The binder covers a mixed surface on its target, a bifunctional deaminase-reductase C-terminal domain-containing protein from Alphaproteobacteria. A helix rich in glycine and hydrophobic side chains runs through the site, flanked by loops bearing charged, polar and aromatic residues.

Target sequence: MIAALQVSLDGYTRGPEGEQDWVSSWADALGLIDDVDVFVIGAGMYPGYGMFWEAIHRDPKALAPFMERPPTPPEIAYAEQASRTPHVVMSRTLQEAPWPNARIVRDLKTLAAIKAEPGKNIYVAGGATLVRNLLNEGLIDELRLIVHPIALGGGQSLFGGLKKPLELTLAGSRATQEGRVVLTYRT

Starting binder sequence: HSEEEIERGKEEARRLAKKYGIKISEESLEELFRYYAEVFKGESMEEIVEAFMEFLQEFYFNFGKN

The predicted pose of the binder on its target:
Amino acid sequence: MIAALQVSLDGYTRGPEGEQDWVSSWADALGLIDDVDVFVIGAGMYPGYGMFWEAIHRDPKALAPFMERPPTPPEIAYAEQASRTPHVVMSRTLQEAPWPNARIVRDLKTLAAIKAEPGKNIYVAGGATLVRNLLNEGLIDELRLIVHPIALGGGQSLFGGLKKPLELTLAGSRATQEGRVVLTYRT
Amino acid sequence: HSEEEIERGKEEARRLAKKYGIKISEESLEELFRYYAEVFKGESMEEIVEAFMEFLQEFYFNFGKN
Repeated sequence: MIAALQVSLDGYTRGPEGEQDWVSSWADALGLIDDVDVFVIGAGMYPGYGMFWEAIHRDPKALAPFMERPPTPPEIAYAEQASRTPHVVMSRTLQEAPWPNARIVRDLKTLAAIKAEPGKNIYVAGGATLVRNLLNEGLIDELRLIVHPIALGGGQSLFGGLKKPLELTLAGSRATQEGRVVLTYRT
Repeated sequence: HSEEEIERGKEEARRLAKKYGIKISEESLEELFRYYAEVFKGESMEEIVEAFMEFLQEFYFNFGKN
């Protein structure tokens, strides 16, 4: 199970007031996931996520939803991939999943059973709260971090609420343009 | 939820979007927020705003800006 997130140099996903204006691009994350059998997504993120990617898939030449530009080639590729790939929506309360190829999963035991199925590449599409919860439950196998060249000094920590130190194995690192670093760690 | 509750929730979402530096058109905010209110119609307006803001923040955080 793979998760990719953008973080500050000092390990925060949001500033103390919830600030994310320091995040300049997610395009680096799009190139990380090549072969996904199942996406996992949080309930709060799911409806807007579906609206965004379904609209791009339906008409990739139109303006991207919530943007003043058409989608980029990586965005078109992700929309195509997402349209063909099952999504697990993690929610205890959501009644229906409004987008096709989605199912609601209400507990981590069921998610762990899905993860245990052989030959599945599982990507956690987000958000940061879901990734943090899955990390704390030992369900994330690979963590890909896009580290921004900013120190926030506080906020919402990616590793907040760990019950014990989590030792990681470095699997890759690369610097990108504009001072970002992509780190790949295995748990 | 009444139209008045939906408008109140939209105003709070607009306030928070401005606070966090999220650039979203009024048209897009209206359309998306009403969609969230429908999908989460069994939740309080506070919970709907929270879910909506989670998406907006995570969208710009994980999927980038314009």

The binder has 66 residues and three helices. Each variant makes one or two swaps in the template, meaning the best binder so far. All structures and outcomes here are computed predictions, plausible but unverified by experiment.

## F55W

F55, in binder helix 3, rests against target M45 and G48. Might the F55W variant be expected to bind more poorly?

Prediction: No, it should bind better.

Tryptophan keeps those contacts, reaches target M51 and F66, and hydrogen bonds to the G48 backbone. Its larger ring probably fills the space over the glycine while adding a donor that phenylalanine lacks. This variant becomes the template.

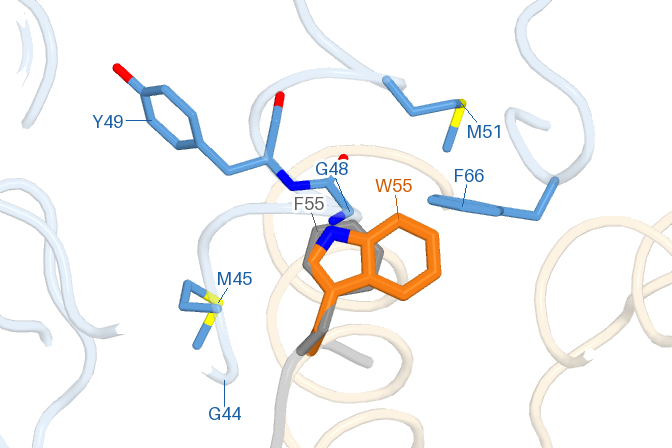
F55W with target M45, G48, M51 and F66, showing the old side chain in gray, the new in orange and target residues in blue. Dashes in these pictures mark polar contacts in a single prediction; the text goes by what most predictions agree on, which may be fewer bonds.

## N62Q

N62, in binder helix 3, hydrogen bonds to target Q6 and lies against W26. Does N62Q weaken or strengthen the association?

Prediction: It does neither.

The longer amide stays against target W26 but loses Q6, suggesting that this bond is dispensable here. The template keeps N62.

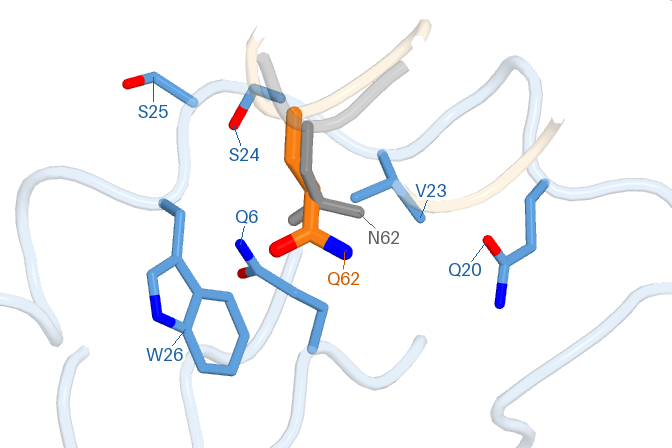
N62Q with target Q6 and W26.

## K23V

Binder loop residue K23 only grazes target F66 and E68. How should K23V rank against the template?

Prediction: About level.

Valine just brushes target F66. A few contacts shift elsewhere, but the lysine's charge apparently adds little at this edge. The swap is not kept.

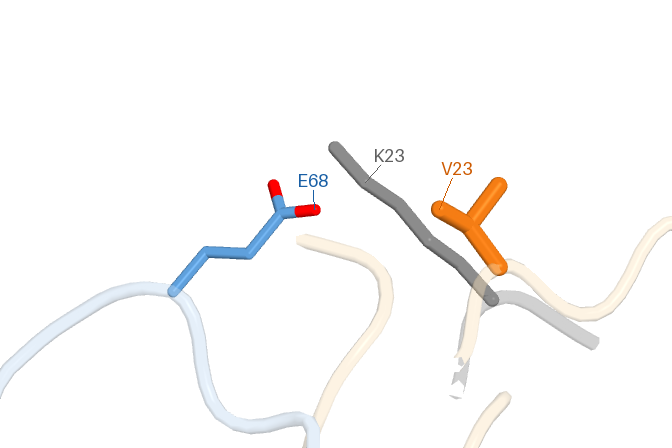
K23V with target E68.

## Y36L and N62W

Y36, in binder helix 2, covers target P47 and G48 and hydrogen bonds to the backbones of G44 and G48. Binder N62 meets target Q6 and W26. Might Y36L with N62W be expected to bind more poorly?

Prediction: Yes, far more poorly.

No reliable bound arrangement emerges. Leucine lacks tyrosine's hydroxyl, and tryptophan may crowd a site that held a small amide, but the two effects cannot be separated. Neither swap is kept.

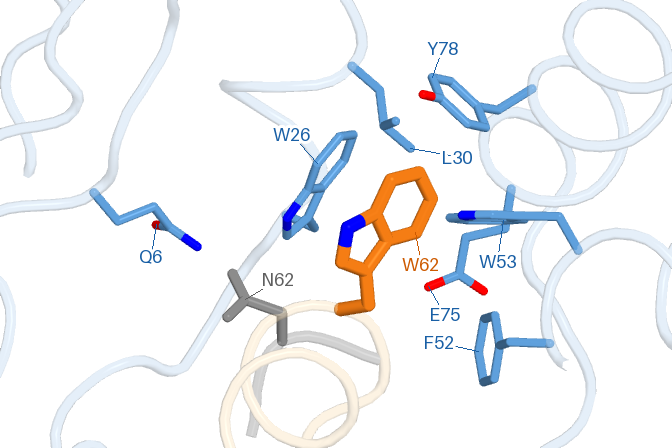
N62W, with the variant laid onto the earlier design's pose, near target Q6, W26, F52 and W53.

## E54D and F63Y

In binder helix 3, E54 touches target M45. Binder F63 sits among target W26, F52, W53 and E75, its backbone hydrogen bonded to R69. Does E54D with F63Y weaken or strengthen the association?

Prediction: It strengthens it.

Binder D54 forms a salt bridge and a backbone hydrogen bond with target R14, while Y63 keeps the phenylalanine's contacts. The shorter acid may meet the arginine better, though neither swap is tested alone. Both enter the template.

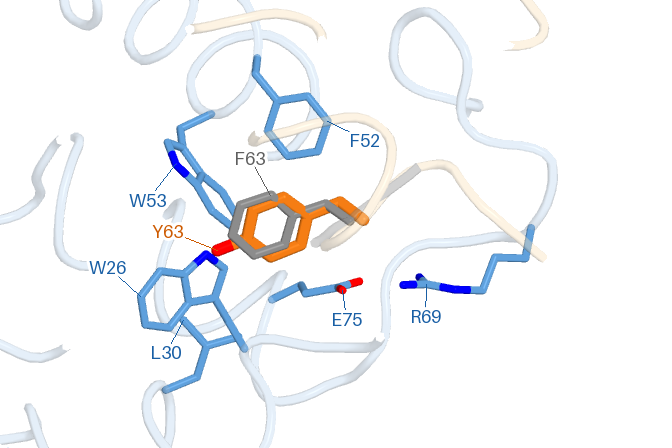
F63Y with target W26, F52, W53, R69 and E75.

## Y60V

Y60, in binder helix 3, leans on target F66. How should Y60V rank against the template in binding?

Prediction: Far below it.

Valine scarcely reaches target F66, and the hydrogen bonds from binder Y35 to target W99 and binder W55 to target G48 disappear. The tyrosine ring may help seat the whole interface, and branched valine also suits helices poorly. Y60 stays.

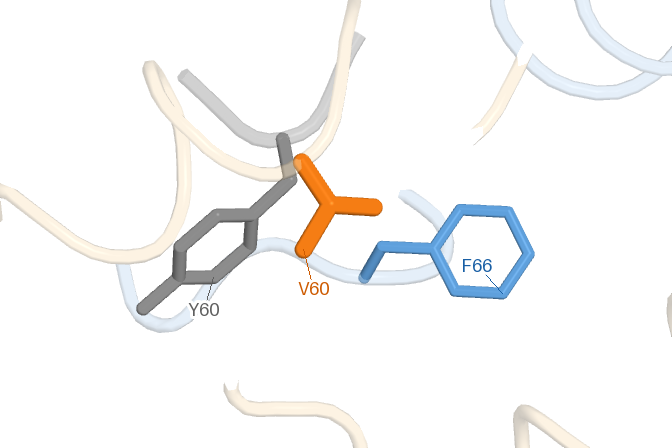
Y60V with target F66.

## S28T and Y35L

In binder helix 2, S28 has no lasting target contact, while Y35 lies against target P47 and W99 and hydrogen bonds to the latter. Might S28T with Y35L be expected to bind more poorly?

Prediction: Yes, much poorer binding is expected.

Binder T28 picks up target F66, but L35 retains only P47. Losing both the ring contact and the hydrogen bond to target W99 is a plausible cause, although this pair cannot establish it. The template is unchanged.

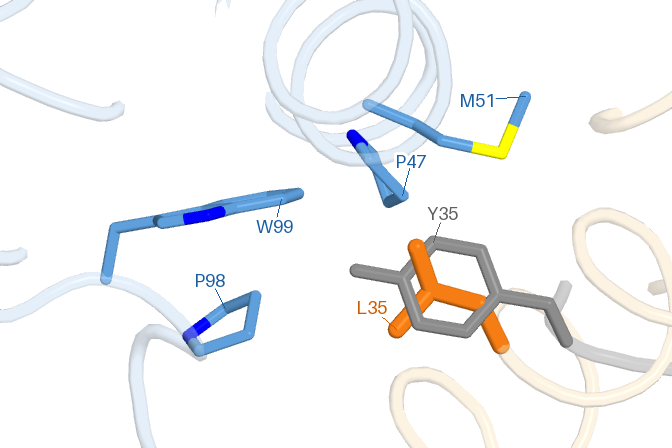
Y35L with target P47, M51, P98 and W99.

## G42N

G42, in a binder loop, makes no steady contact with the target. Does G42N weaken or strengthen the association?

Prediction: Neither.

Asparagine only skims target Q95. It often tolerates the backbone shapes that glycine adopts in turns, which may explain the indifference. The template keeps G42.

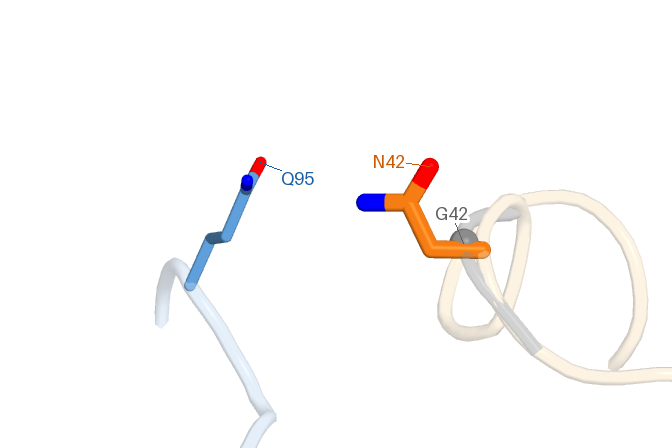
G42N with target Q95.

## E58Y and F59V

In binder helix 3, E58 hydrogen bonds to target Q20 and touches M45. Binder F59 nestles among target M45, Y49, F52, W53 and F66. How should E58Y with F59V rank against the template?

Prediction: Far below it.

The model cannot place this binder with confidence. One swap replaces an acid with a bulky ring and the other shrinks a well-surrounded hydrophobic side chain, so either could be responsible. Both are dropped.

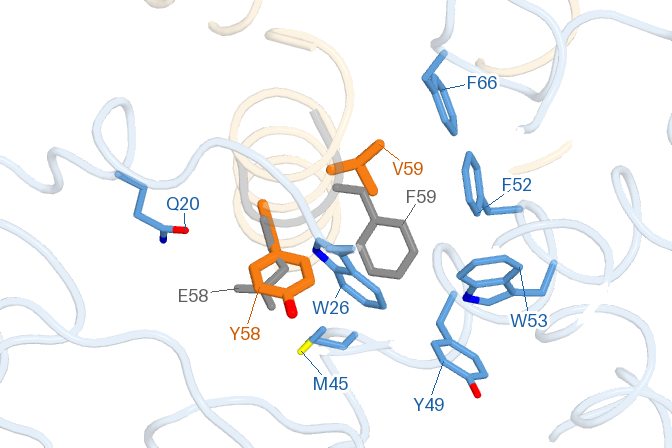
E58Y and F59V with target Q20, M45, Y49, F52, W53 and F66.

## Y20F and F59V

Y20, in binder helix 1, hydrogen bonds to the backbone of target E17 and rests on G18 and E19. Binder F59 occupies the target's hydrophobic pocket around F52. Might Y20F with F59V be expected to bind more poorly?

Prediction: Yes, by a wide margin.

Again the binder finds no dependable placement. Suspicion falls on F59V, shared with the previous variant, though removing the Y20 hydroxyl could also matter. Neither swap is adopted.

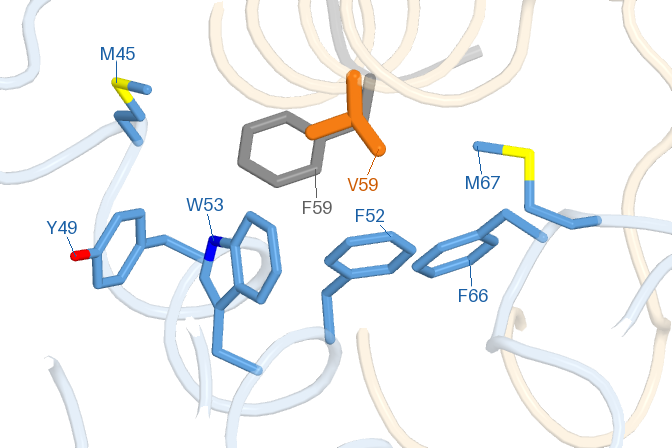
F59V with target M45, Y49, F52, W53 and F66.

## L56A

L56, in binder helix 3, contacts target F66. Does L56A weaken or strengthen the association?

Prediction: It weakens it.

Alanine still touches target F66, but neighboring binder W55 loses target M51 and picks up P65. Leucine's bulk probably covers F66 more fully and helps position the tryptophan. L56 stays.

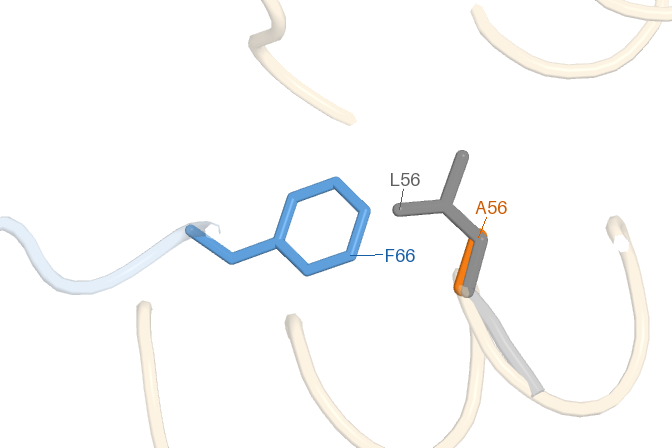
L56A with target F66.

## E43D

Binder loop residue E43 hydrogen bonds to target T93. How should E43D rank against the template?

Prediction: Below it.

Aspartate has the same charge but makes only glancing contact with target T93. Being one carbon shorter, it probably cannot reach far enough to hold the bond. The template keeps E43.

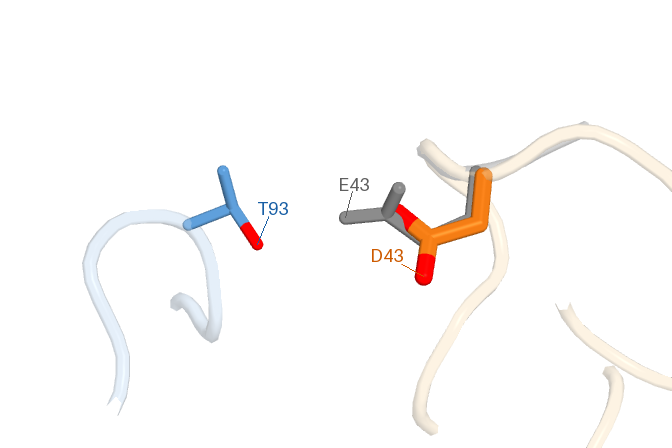
E43D with target T93.

## A51K and E58Y

In binder helix 3, A51 sits against target G44, while E58 touches target M45 and bonds to Q20 through both side chain and backbone. Might A51K with E58Y be expected to bind more poorly?

Prediction: No, binding should be similar.

Binder K51 still meets target G44. Binder Y58 keeps target M45 and the backbone bond to Q20, losing the side-chain bond. Unless the swaps offset each other, both positions are tolerant, which further implicates F59V in its pairing with E58Y. The template is unchanged.

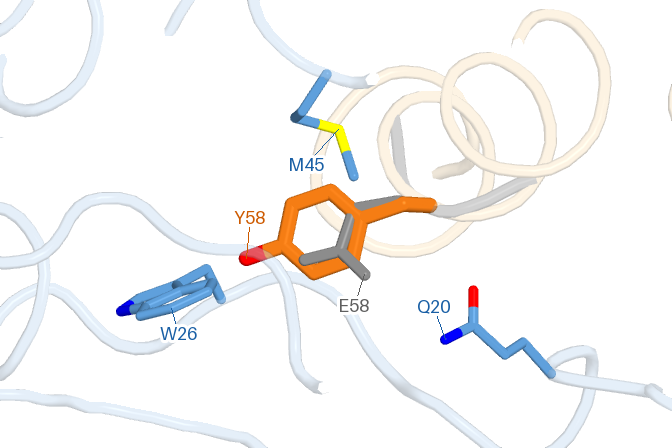
E58Y with target Q20, W26 and M45.

## Q57N and N66D

Q57, in binder helix 3, hydrogen bonds to the backbones of target G18 and Q20 and touches E19 and Q20. The binder's terminal N66 grazes target E68 and R69. Does Q57N with N66D weaken or strengthen the association?

Prediction: It weakens it.

The shorter binder N57 keeps its bond to target G18 but loses the Q20 bond and the E19 contact. Binder D66 brings negative charge close to target E68. Lost reach, repulsion or both could explain the drop, and neither swap is kept.

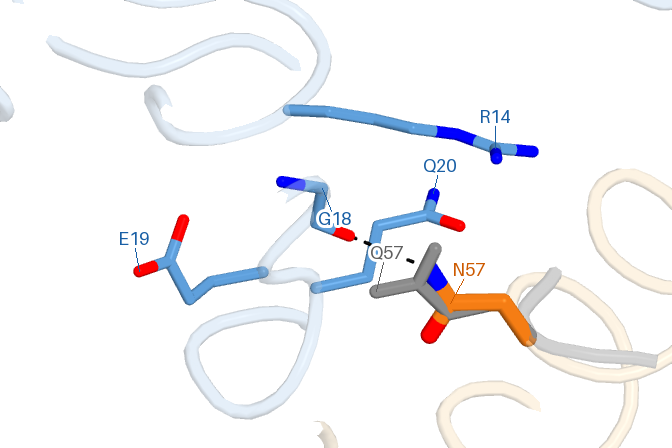
Q57N with target G18, E19 and Q20.

## N62H

In the current template, binder N62 hydrogen bonds to target Q6 and to both the side chain and backbone of W26, which it also lies against. How should N62H rank against the template?

Prediction: Far below it.

Histidine contacts target V23 and W26 and still bonds to W26, but loses Q6 and the W26 backbone. Binder D54 and E58 also lose their backbone bonds to target R14 and Q20. Glutamine gave up Q6 harmlessly on an earlier template, so the likelier problem is a rigid ring nudging the helix out of place. N62 stays.

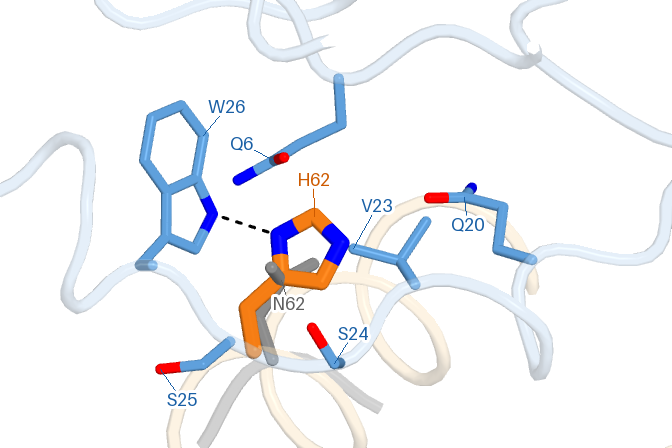
N62H with target Q6, V23 and W26.

## F59V

Binder F59 fills the pocket lined by target M45, Y49, F52, W53 and F66. Might F59V on its own be expected to bind more poorly?

Prediction: Yes, far more poorly.

No trustworthy complex emerges, so this swap alone is enough to account for both pairs that contained it. Valine is hydrophobic, but probably too short to fill a pocket that suits an aromatic ring. F59 stays.

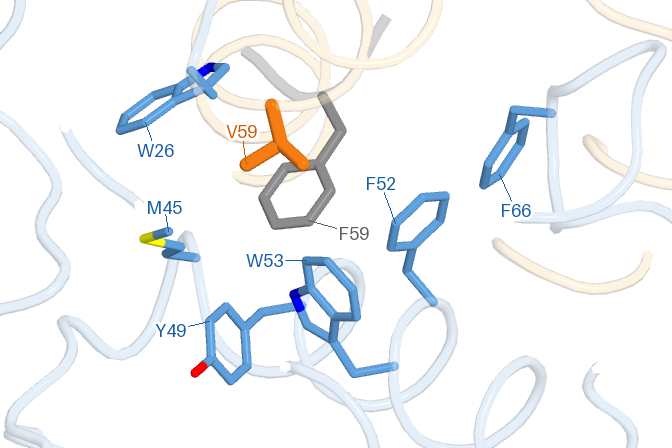
F59V with target M45, Y49, F52, W53 and F66.

## K10I and S28T

K10 in binder helix 1 and S28 in helix 2 both lack steady target contacts. Does K10I with S28T weaken or strengthen the association?

Prediction: It does neither.

Binder I10 stays clear of the target, and T28 only brushes target P65. Threonine's apparent harmlessness here points to Y35L as the costly half of the earlier S28T pair. Neither swap is carried forward.

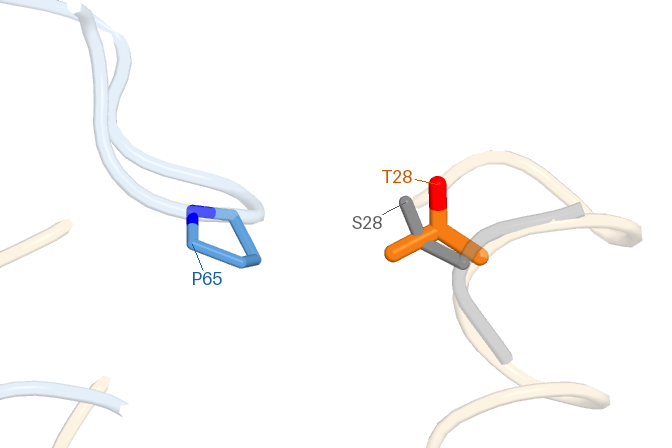
S28T with target P65.

## W55F

Binder W55 contacts target M45, G48, M51 and F66 and hydrogen bonds to the G48 backbone. How should W55F rank against the template?

Prediction: Far below it.

Phenylalanine keeps target M45, G48 and F66 but loses M51 and the hydrogen bond. Elsewhere, binder Y20 and D54 lose contacts, while K65 gains bonds to the backbones of target D21 and V23. The reversal supports the idea that tryptophan's size and ring NH suit this site. W55 stays.

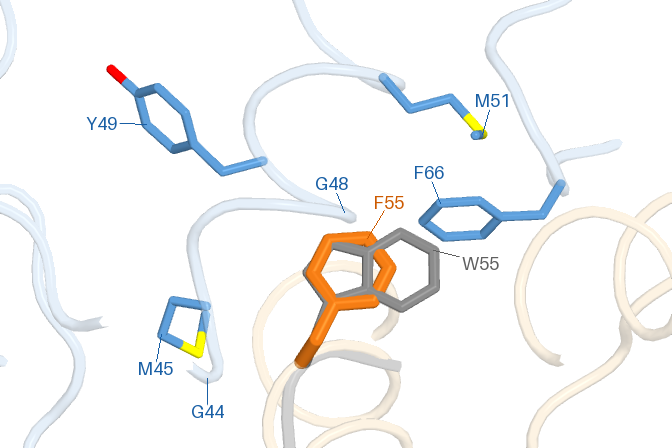
W55F with target M45, G48, M51 and F66.

## What the target wants

The best design carries E54D, F55W and F63Y. It is predicted to bind far better than the starting binder, with a confidently modelled interface.

Final binder sequence: HSEEEIERGKEEARRLAKKYGIKISEESLEELFRYYAEVFKGESMEEIVEAFMDWLQEFYFNYGKN

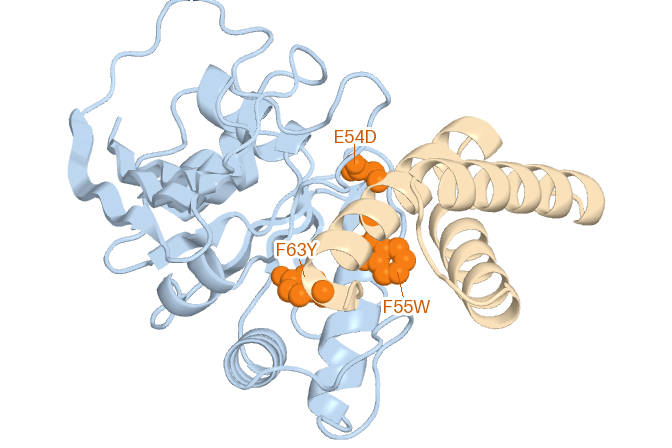
The final complex, with the target in pale blue, the binder in pale orange and side chains that differ from the start as orange spheres.

The predictions favor large hydrophobic side chains on binder helix 3: tryptophan at 55 over target G48, phenylalanine at 59 in the pocket around target F52 and W53, and leucine at 56 and tyrosine at 60 against target F66. On helix 2, they support keeping Y35 against target W99. Binder Y36 also looks worth keeping for its bonds to the target backbone, though it is only changed as part of a pair.

Polar positions appear to need the right length and shape: glutamate at binder 43 for target T93, an amide at 62 beside target W26, and probably glutamine at 57 for the target's G18 to Q20 loop. Binder D54, facing target R14, and Y63, in the aromatic cluster by target W26, are favored together. Binder positions 10, 23, 28, 42, 51 and 58 seem tolerant of the swaps tried, without any predicted gain.

The predictions argue against shrinking the hydrophobic anchors, shortening E43 or putting a ring at binder position 62, and more tentatively against placing an acid next to target E68.